The target is a bacterial 2-hydroxychromene-2-carboxylate isomerase. The site occupied by the binder is built from several helices and their neighbouring loops, and it mixes nonpolar side chains with charged ones.

Target sequence: MATLELFYDFVSPYSYFASTRVEALAARTGATLRFRPFLLGGVLKATDNKAPADTPAKYAHLKVDTARWAKRLGVPFRFPTVHPFSTVLAMRCALAAEVRGQLVPFTHAAFRAAWAEDRDLTKPEVLAGIASSVGLDGPALVAAAPDFKAALVANTEEAVRRGSFGAPSLFVGDELFVGNDRLDFVEEALRGA

Starting design, a minibinder of 63 residues: GLATAFLILELFVHDNPEAEKLSDEELARRMREEFRREGLDSSGFSDEEIVRAVREQFRRFRR

In silico complex, binder last:
């Protein structure tokens, strides 16, 4: 049984798009799916790679390209009014939600909040509301977030060690695919496993 | 390694917004203390390199 891992950061619109697709992909291929929170900023620094926001032409294109993907996929999408934004707290909250059994619902709710509803994921009260919407004690989850510093570092280091240079990073066993636009290759790899 | 240093630095900036007001000397000292607390040897970085990276990170989300 093959394992599909999705490494993601809420600041990444392509991570959002991939997150809407991987459950169906895993189901139709019989793969075991794991959602893996990490920090894209750390990955980019570690690999001397620049975020699209640091290159005006790339950033202008990012806004066009993400609108195209959202239309093709039929997913709700609104480019946030503040971008990029820090996701340190939000990604720690995702890890806190994981130990509480709600990683996937929290992940979907947080992606929608950021990329469909223009909510500010830097705000503790926004993250508490997201956690509450998936059946968690929102304030307690946010208060626990500092405990997940080491776990977030470990996930990010693992992704870089395995060759990640961006988000989303998808692994089929040891095979790396970077980008929402690589899921056809991910499916081929899963069917050949 | 280097990935770990940048991650610790990013987390330090998020967790200690008040450190933005520190002098360069004190900021370098605080950041080296944080590296040591996390088990990372920072002797390969100059104080100037550390301060530049920390100041850049503070500015990234406060424009």
């Amino acid at each position: 049984m093959a394992t599909l891992e999705l490494f993601y950061d809420f600041v990444s619109p392509y991570s959002y798009f991939a997150s809407t697709r991987v459950e169906a992909l895993a189901a139709r291929t019989g793969a075991t799916l794991r959602f893996r929170p990490f920090l894209l900023g750390g990955v980019l620094k570690a690999t001397d790679n620049k975020a699209p926001a640091d290159t005006p032409a790339k950033y202008a294109h990012l806004k066009v390209d993400t609108a195209r993907w959202a239309k093709r996929l039929g997913v709700p999408f609104r480019f946030p009014t503040v971008h990029p934004f820090s996701t340190v707290l939000a990604m720690r909250c995702a890890l806190a939600a994981e130990v509480r059994g709600q990683l996937v619902p929290f992940t979907h709710a947080a992606f929608r909040a950021a990329w469909a509803e223009d909510r500010d994921l830097t705000k503790p009260e926004v993250l508490a509301g997201i956690a509450s919407s998936v059946g968690l004690d929102g304030p307690a989850l946010v208060a626990a977030a500092p405990d997940f510093k080491a776990a977030l570092v470990a996930n990010t280091e693992e992704a870089v060690r395995r060759g990640s240079f961006g988000a989303p990073s998808l692994f089929v066993g040891d095979e790396l695919f970077v980008g929402n636009d690589r899921l056809d290759f991910v499916e081929e790899a899963l069917r050949g496993a | 390694g280097l990935a770990t240093a940048f991650l610790i630095l990013e987390l330090f900036v998020h967790d200690n917004p008040e450190a933005e007001k520190l002098s360069d000397e004190e900021l370098a000292r605080r950041m080296r203390e944080e590296f040591r607390r996390e088990g990372l040897d920072s002797s390969g970085f100059s104080d100037e390199e550390i301060v530049r990276a920390v100041r850049e990170q503070f500015r990234r989300f406060r424009r």

All structures and changes in binding described here are computed, not measured.

At the outset, the binder's first helix supplies much of the interface, with L7 and L11 lying against a patch formed by target L39, G42, V88, K149, V153 and T156. The first, third and fourth helices form salt bridges with the target, and binder F61 rests on a target loop. Each mutant is made from, and compared with, the working design, meaning the best design so far.

## D15L and F61N

Here D15L and F61N are examined together. Predicted binding is greatly diminished by them. Binder D15, in the first helix, forms a salt bridge with target R92, while F61, in a loop near the binder's end, lies against target P84, F85 and S86. The mutant cannot be placed reliably on the target. Leucine cannot pair with a charge, and asparagine lacks the broad nonpolar face of a ring, so either mutation could be responsible. Neither is kept.

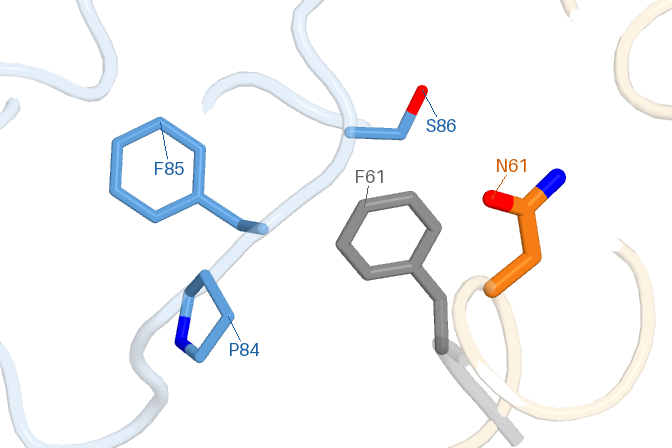
F61N, laid onto the earlier design's pose beside target P84, F85 and S86, with the old side chain gray, the new one orange and target residues blue. The close-ups each come from a single predicted structure, whose polar contacts are dashed; the text goes by what most predictions agree on, which may be fewer bonds.

## E56Q

Under E56Q, the interface is predicted to become stronger. Binder E56, in the fourth helix, pairs with target K45, whereas the neutral glutamine has no lasting partner. Elsewhere, binder F6 gains contact with target G41 and G42, and binder R63 with target V82. These gains may outweigh the lost salt bridge, since an ion pair exposed to water often contributes little. This mutant becomes the working design.

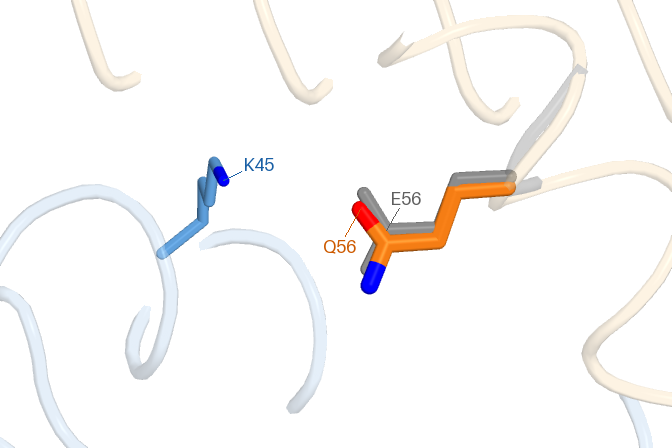
E56Q with target K45.

## L11M and F12W

Applied to the working design, L11M with F12W is roughly neutral for computed binding. In the first helix, binder L11 touches target V88 and K149, while methionine meets target L39, K149, L152 and V153. Binder position 12 makes no persistent contact with either aromatic side chain. The packing changes without a net benefit, and the effects of the two mutations cannot be separated. The pair is not carried forward.

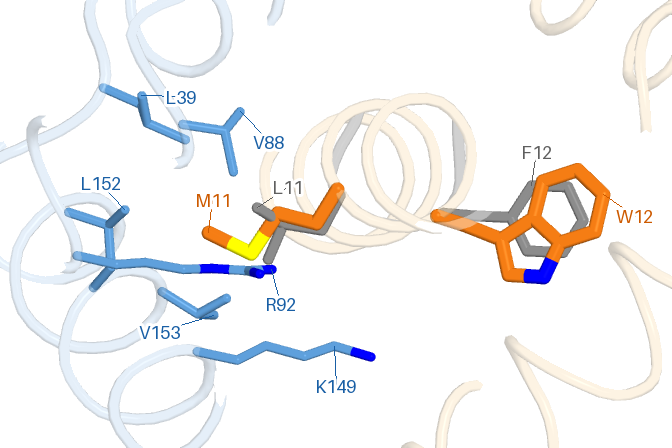
L11M and F12W with target L39, V88, R92, K149, L152 and V153.

## E38F

The E38F mutant is predicted to lose much of its affinity. Binder E38, in the third helix, forms a salt bridge with target K149, and with phenylalanine there no dependable binding arrangement emerges. The likely cause is the loss of the complementary charge, the bulk of the ring, or both. E38 stays.

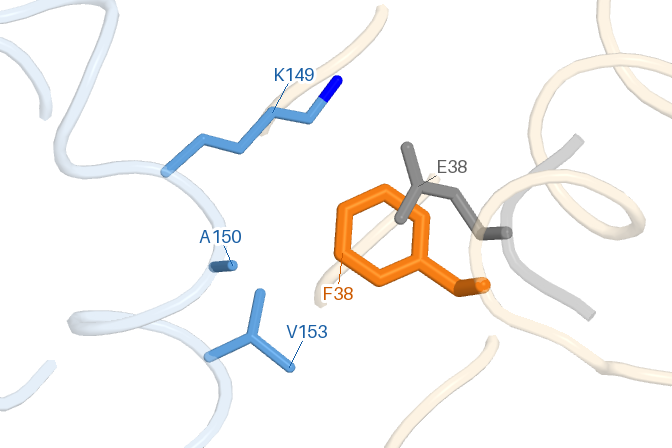
E38F with target K149, A150 and V153.

## H14F

Modelled affinity after H14F stands far below that of the working design. Binder H14, in the first helix, rests against target V88 and L89, but the mutant's position on the target is uncertain. Such nonpolar neighbours might seem to welcome phenylalanine, so the contacts do not explain the loss. The somewhat larger ring may simply not fit. The mutation is dropped.

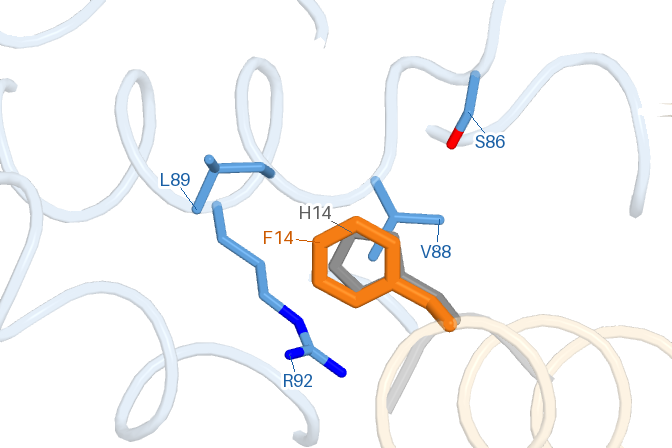
H14F with target S86, V88, L89 and R92.

## E10W

With E10W, the binder is expected to bind far less tightly. Binder E10, in the first helix, lies against target L39 and V88 without forming a salt bridge. The mutant has no well-defined placement. Glutamate can lay its methylene groups on a nonpolar surface while leaving its charge in water, whereas a rigid indole probably needs more room than this spot allows. E10 is retained.

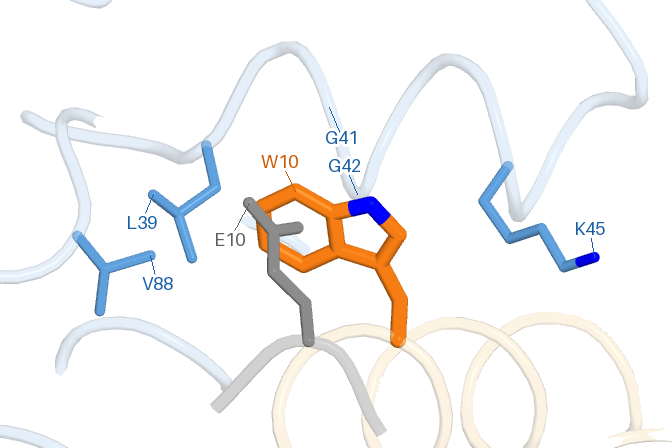
E10W with target L39, G41, G42, K45 and V88.

## T4K and L7H

Here T4K is combined with L7H, and predicted binding falls sharply. In the first helix, binder T4 hydrogen-bonds to target E157, and binder L7 nestles against target L39, G42 and T156. No credible complex is found for the mutant. Lysine might attract E157, but it is unlikely to reproduce threonine's short-range geometry, and histidine brings polar atoms into a largely nonpolar contact. Either could do the damage, and both are discarded.

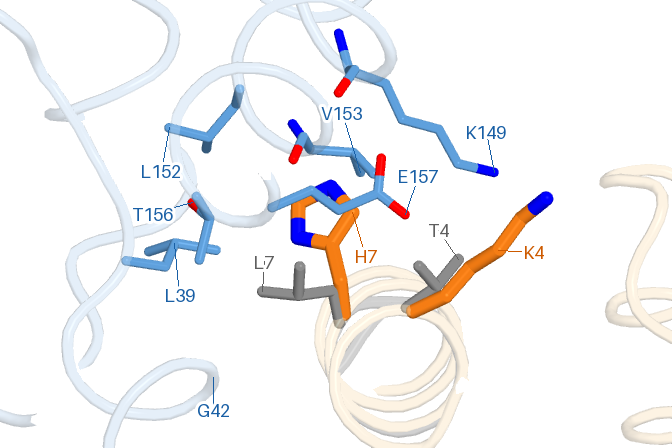
T4K and L7H, laid onto the earlier design's pose, with target L39, G42, V153, T156 and E157 among the residues drawn.

## L11M and H14A

Under L11M and H14A, the modelled interface becomes stronger. Binder M11 keeps leucine's contacts with target V88 and K149 and extends to target R92, L152 and V153. Binder A14 still touches target V88 but gives up L89. The salt bridge from binder R60 to target D54, seen in the starting design, also returns.

L11M brings no gain when paired with F12W, so its companion appears to matter. Positions 11 and 14 are about one helical turn apart, and a small residue at 14 may let the flexible methionine settle, although H14A could also help on its own. Both mutations enter the working design.

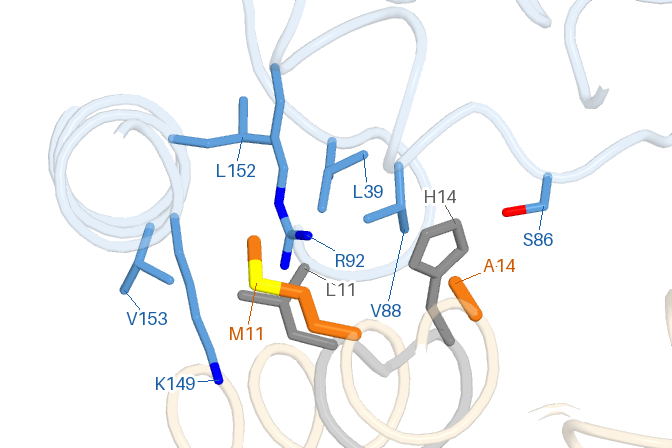
L11M and H14A with target L39, S86, V88, R92, K149, L152 and V153.

## F61Q

Applied to the working design, F61Q strongly disfavors predicted binding. The ring of binder F61 spans target P84, F85 and S86, while glutamine reaches only S86. Proline and phenylalanine are both good partners for an aromatic face, and a flexible polar amide appears to be a poor substitute. F61 stays.

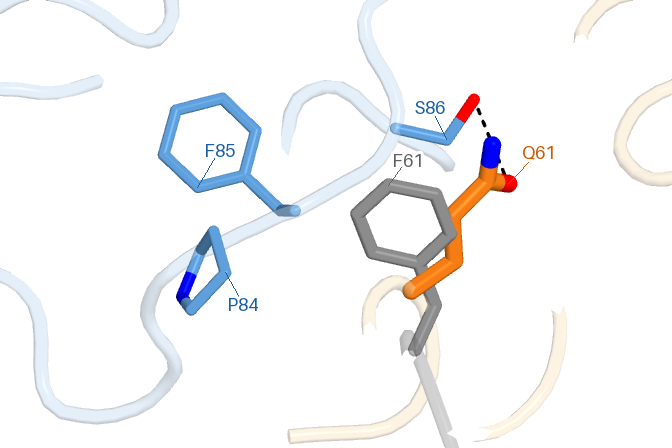
F61Q with target P84, F85 and S86.

## F61I

The F61I mutant is predicted to lose affinity. Isoleucine holds on to target F85 and S86 but misses P84. The penalty is milder than with glutamine, which suggests that nonpolar character preserves part of the interaction, while covering this loop fully takes the reach of the ring. The working design is unchanged.

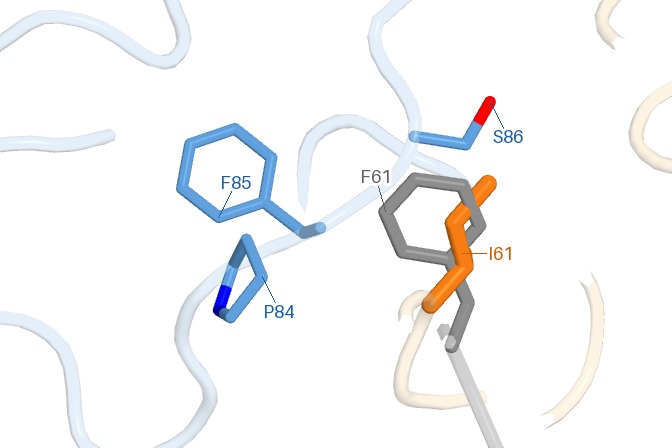
F61I with target P84, F85 and S86.

## E38D

Computed affinity after E38D stands about level with that of the working design. The shorter acid still forms a salt bridge with target K149, although it no longer packs against that lysine, and binder R60 loses its pairing with target D54. Set beside E38F, this suggests that the position tolerates a change in length much better than a bulky, uncharged replacement. E38 is kept.

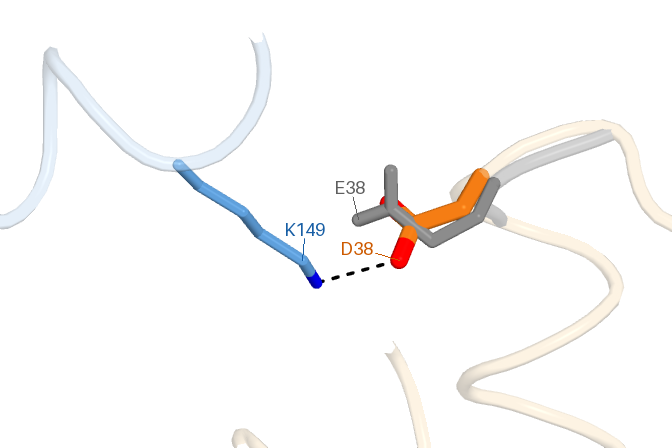
E38D with target K149.

## A3V

With A3V, the binder is expected to bind about as tightly as before. Binder A3, near the start of the first helix, touches target A46, and so does valine. The added methyl groups find no new partner, which probably accounts for the even result. The mutation is not adopted.

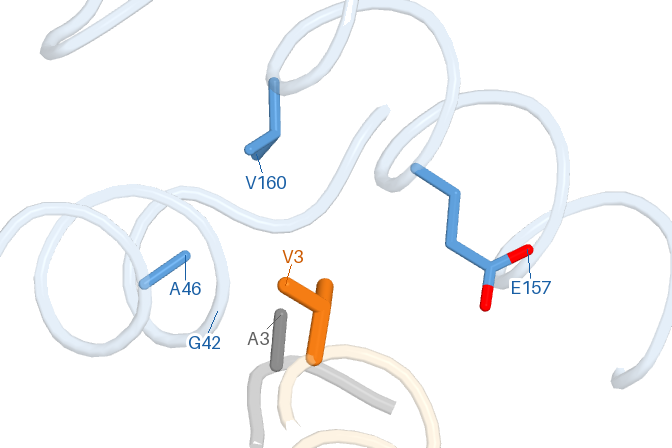
A3V with target G42, A46, E157 and V160.

## A3L

Here A3L is examined, and predicted binding is enhanced by it. Leucine keeps the contact with target A46 and adds G42, E157 and V160, while binder L7 loses touch with target G42. Leucine branches one carbon farther from the backbone than valine, and this extra reach apparently lets it span two helical stretches of the target. L3 joins the working design.

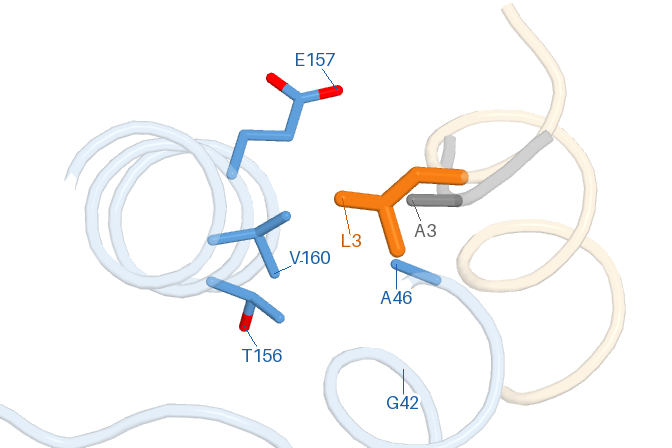
A3L with target G42, A46, T156, E157 and V160.

## L22V

Under L22V, the predicted interface becomes neither clearly stronger nor weaker. Position 22 lies in a binder loop, where neither leucine nor valine has sustained contact with the target, so trimming it plausibly leaves the binding surface alone. L22 remains.

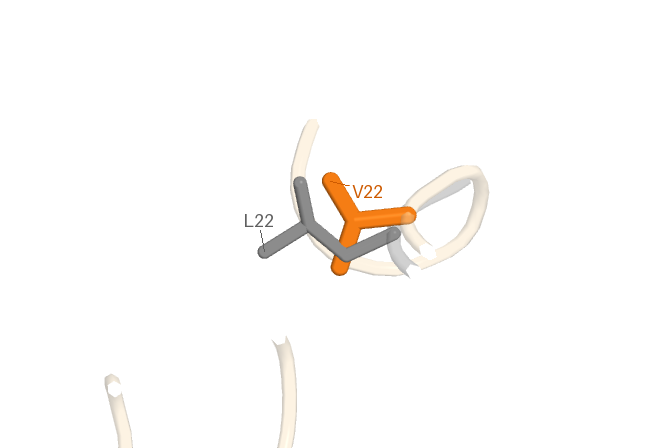
L22V, with no target residue near enough to be drawn.

## L27I

Applied to the working design, L27I is essentially neutral for modelled binding. This residue of the binder's third helix has no regular target partner before or after the mutation, and the exchange preserves both size and nonpolar character. L27 is left in place.

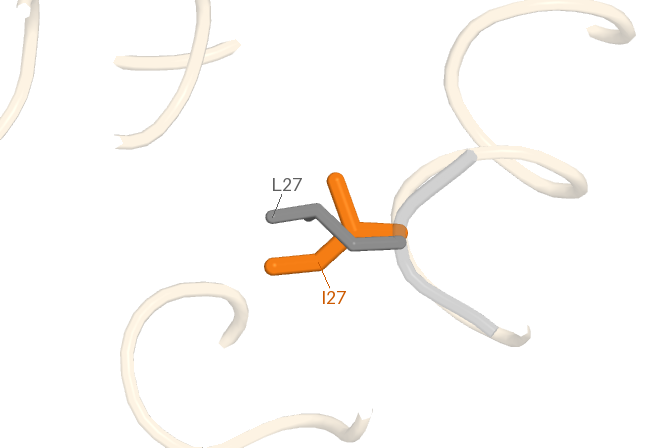
L27I, with no target residue close enough to appear.

## Q56E

The Q56E mutant is predicted to keep roughly the affinity of the working design. It restores the binder's original glutamate but not the salt bridge to target K45, and neither side chain now engages the target steadily. The earlier benefit of E56Q therefore seems to depend on the surrounding sequence, and it implies no general preference for glutamine. Q56 stays.

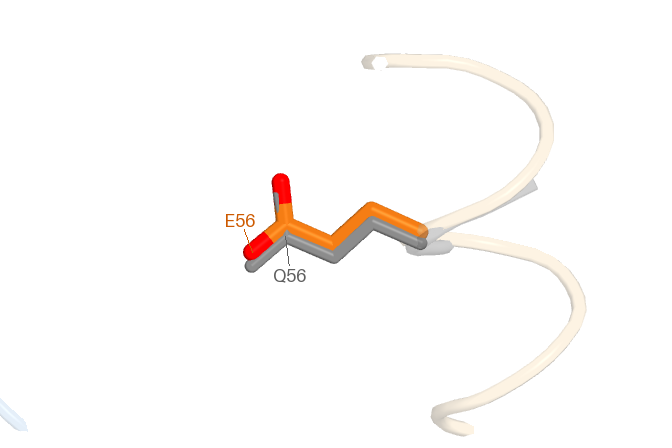
Q56E, with no target residue near enough to be shown.

## The final design and what the target favors

The best design carries A3L, L11M, H14A and E56Q. It is predicted to bind far better than the starting design, and its interface is modelled with confidence.

Final sequence: GLLTAFLILEMFVADNPEAEKLSDEELARRMREEFRREGLDSSGFSDEEIVRAVRQQFRRFRR

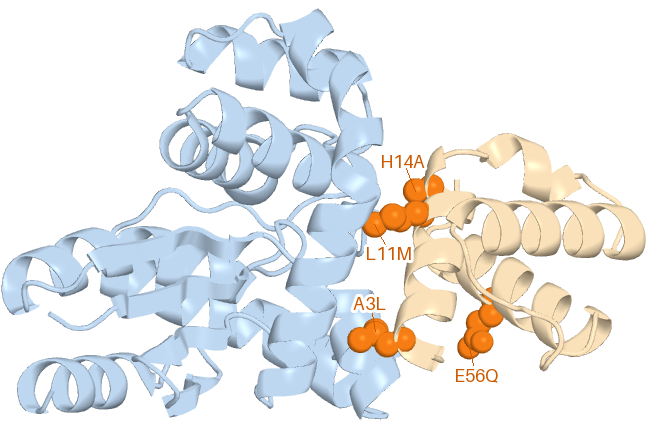
The whole final complex, with the target pale blue, the binder pale orange and the side chains that differ from the start as orange spheres.

The predictions favor a first helix whose nonpolar side chains are matched to the site in reach. Leucine at binder position 3 spans target A46 and V160, and binder L7 covers target L39, V153 and T156. Methionine at 11 and alanine at 14 are favored as a pair around target V88. Near the binder's other end, phenylalanine at 61 suits the target loop from P84 to S86 better than either substitute tried alone.

Polar partners surround this packing. Binder T4 hydrogen-bonds to target E157, binder D15 pairs with target R92 and K149, binder E34 with target K149, and binder R60 with target D54, though none of these is tested in isolation. Either acid serves at binder position 38, even though its salt bridge does not persist in the final model.

The predictions argue against phenylalanine at binder positions 14 and 38, tryptophan at 10, and removal of the ring at 61, as well as the pairs T4K with L7H and D15L with F61N. Conservative changes at 22 and 27, which lie outside the contact surface, offer no predicted gain.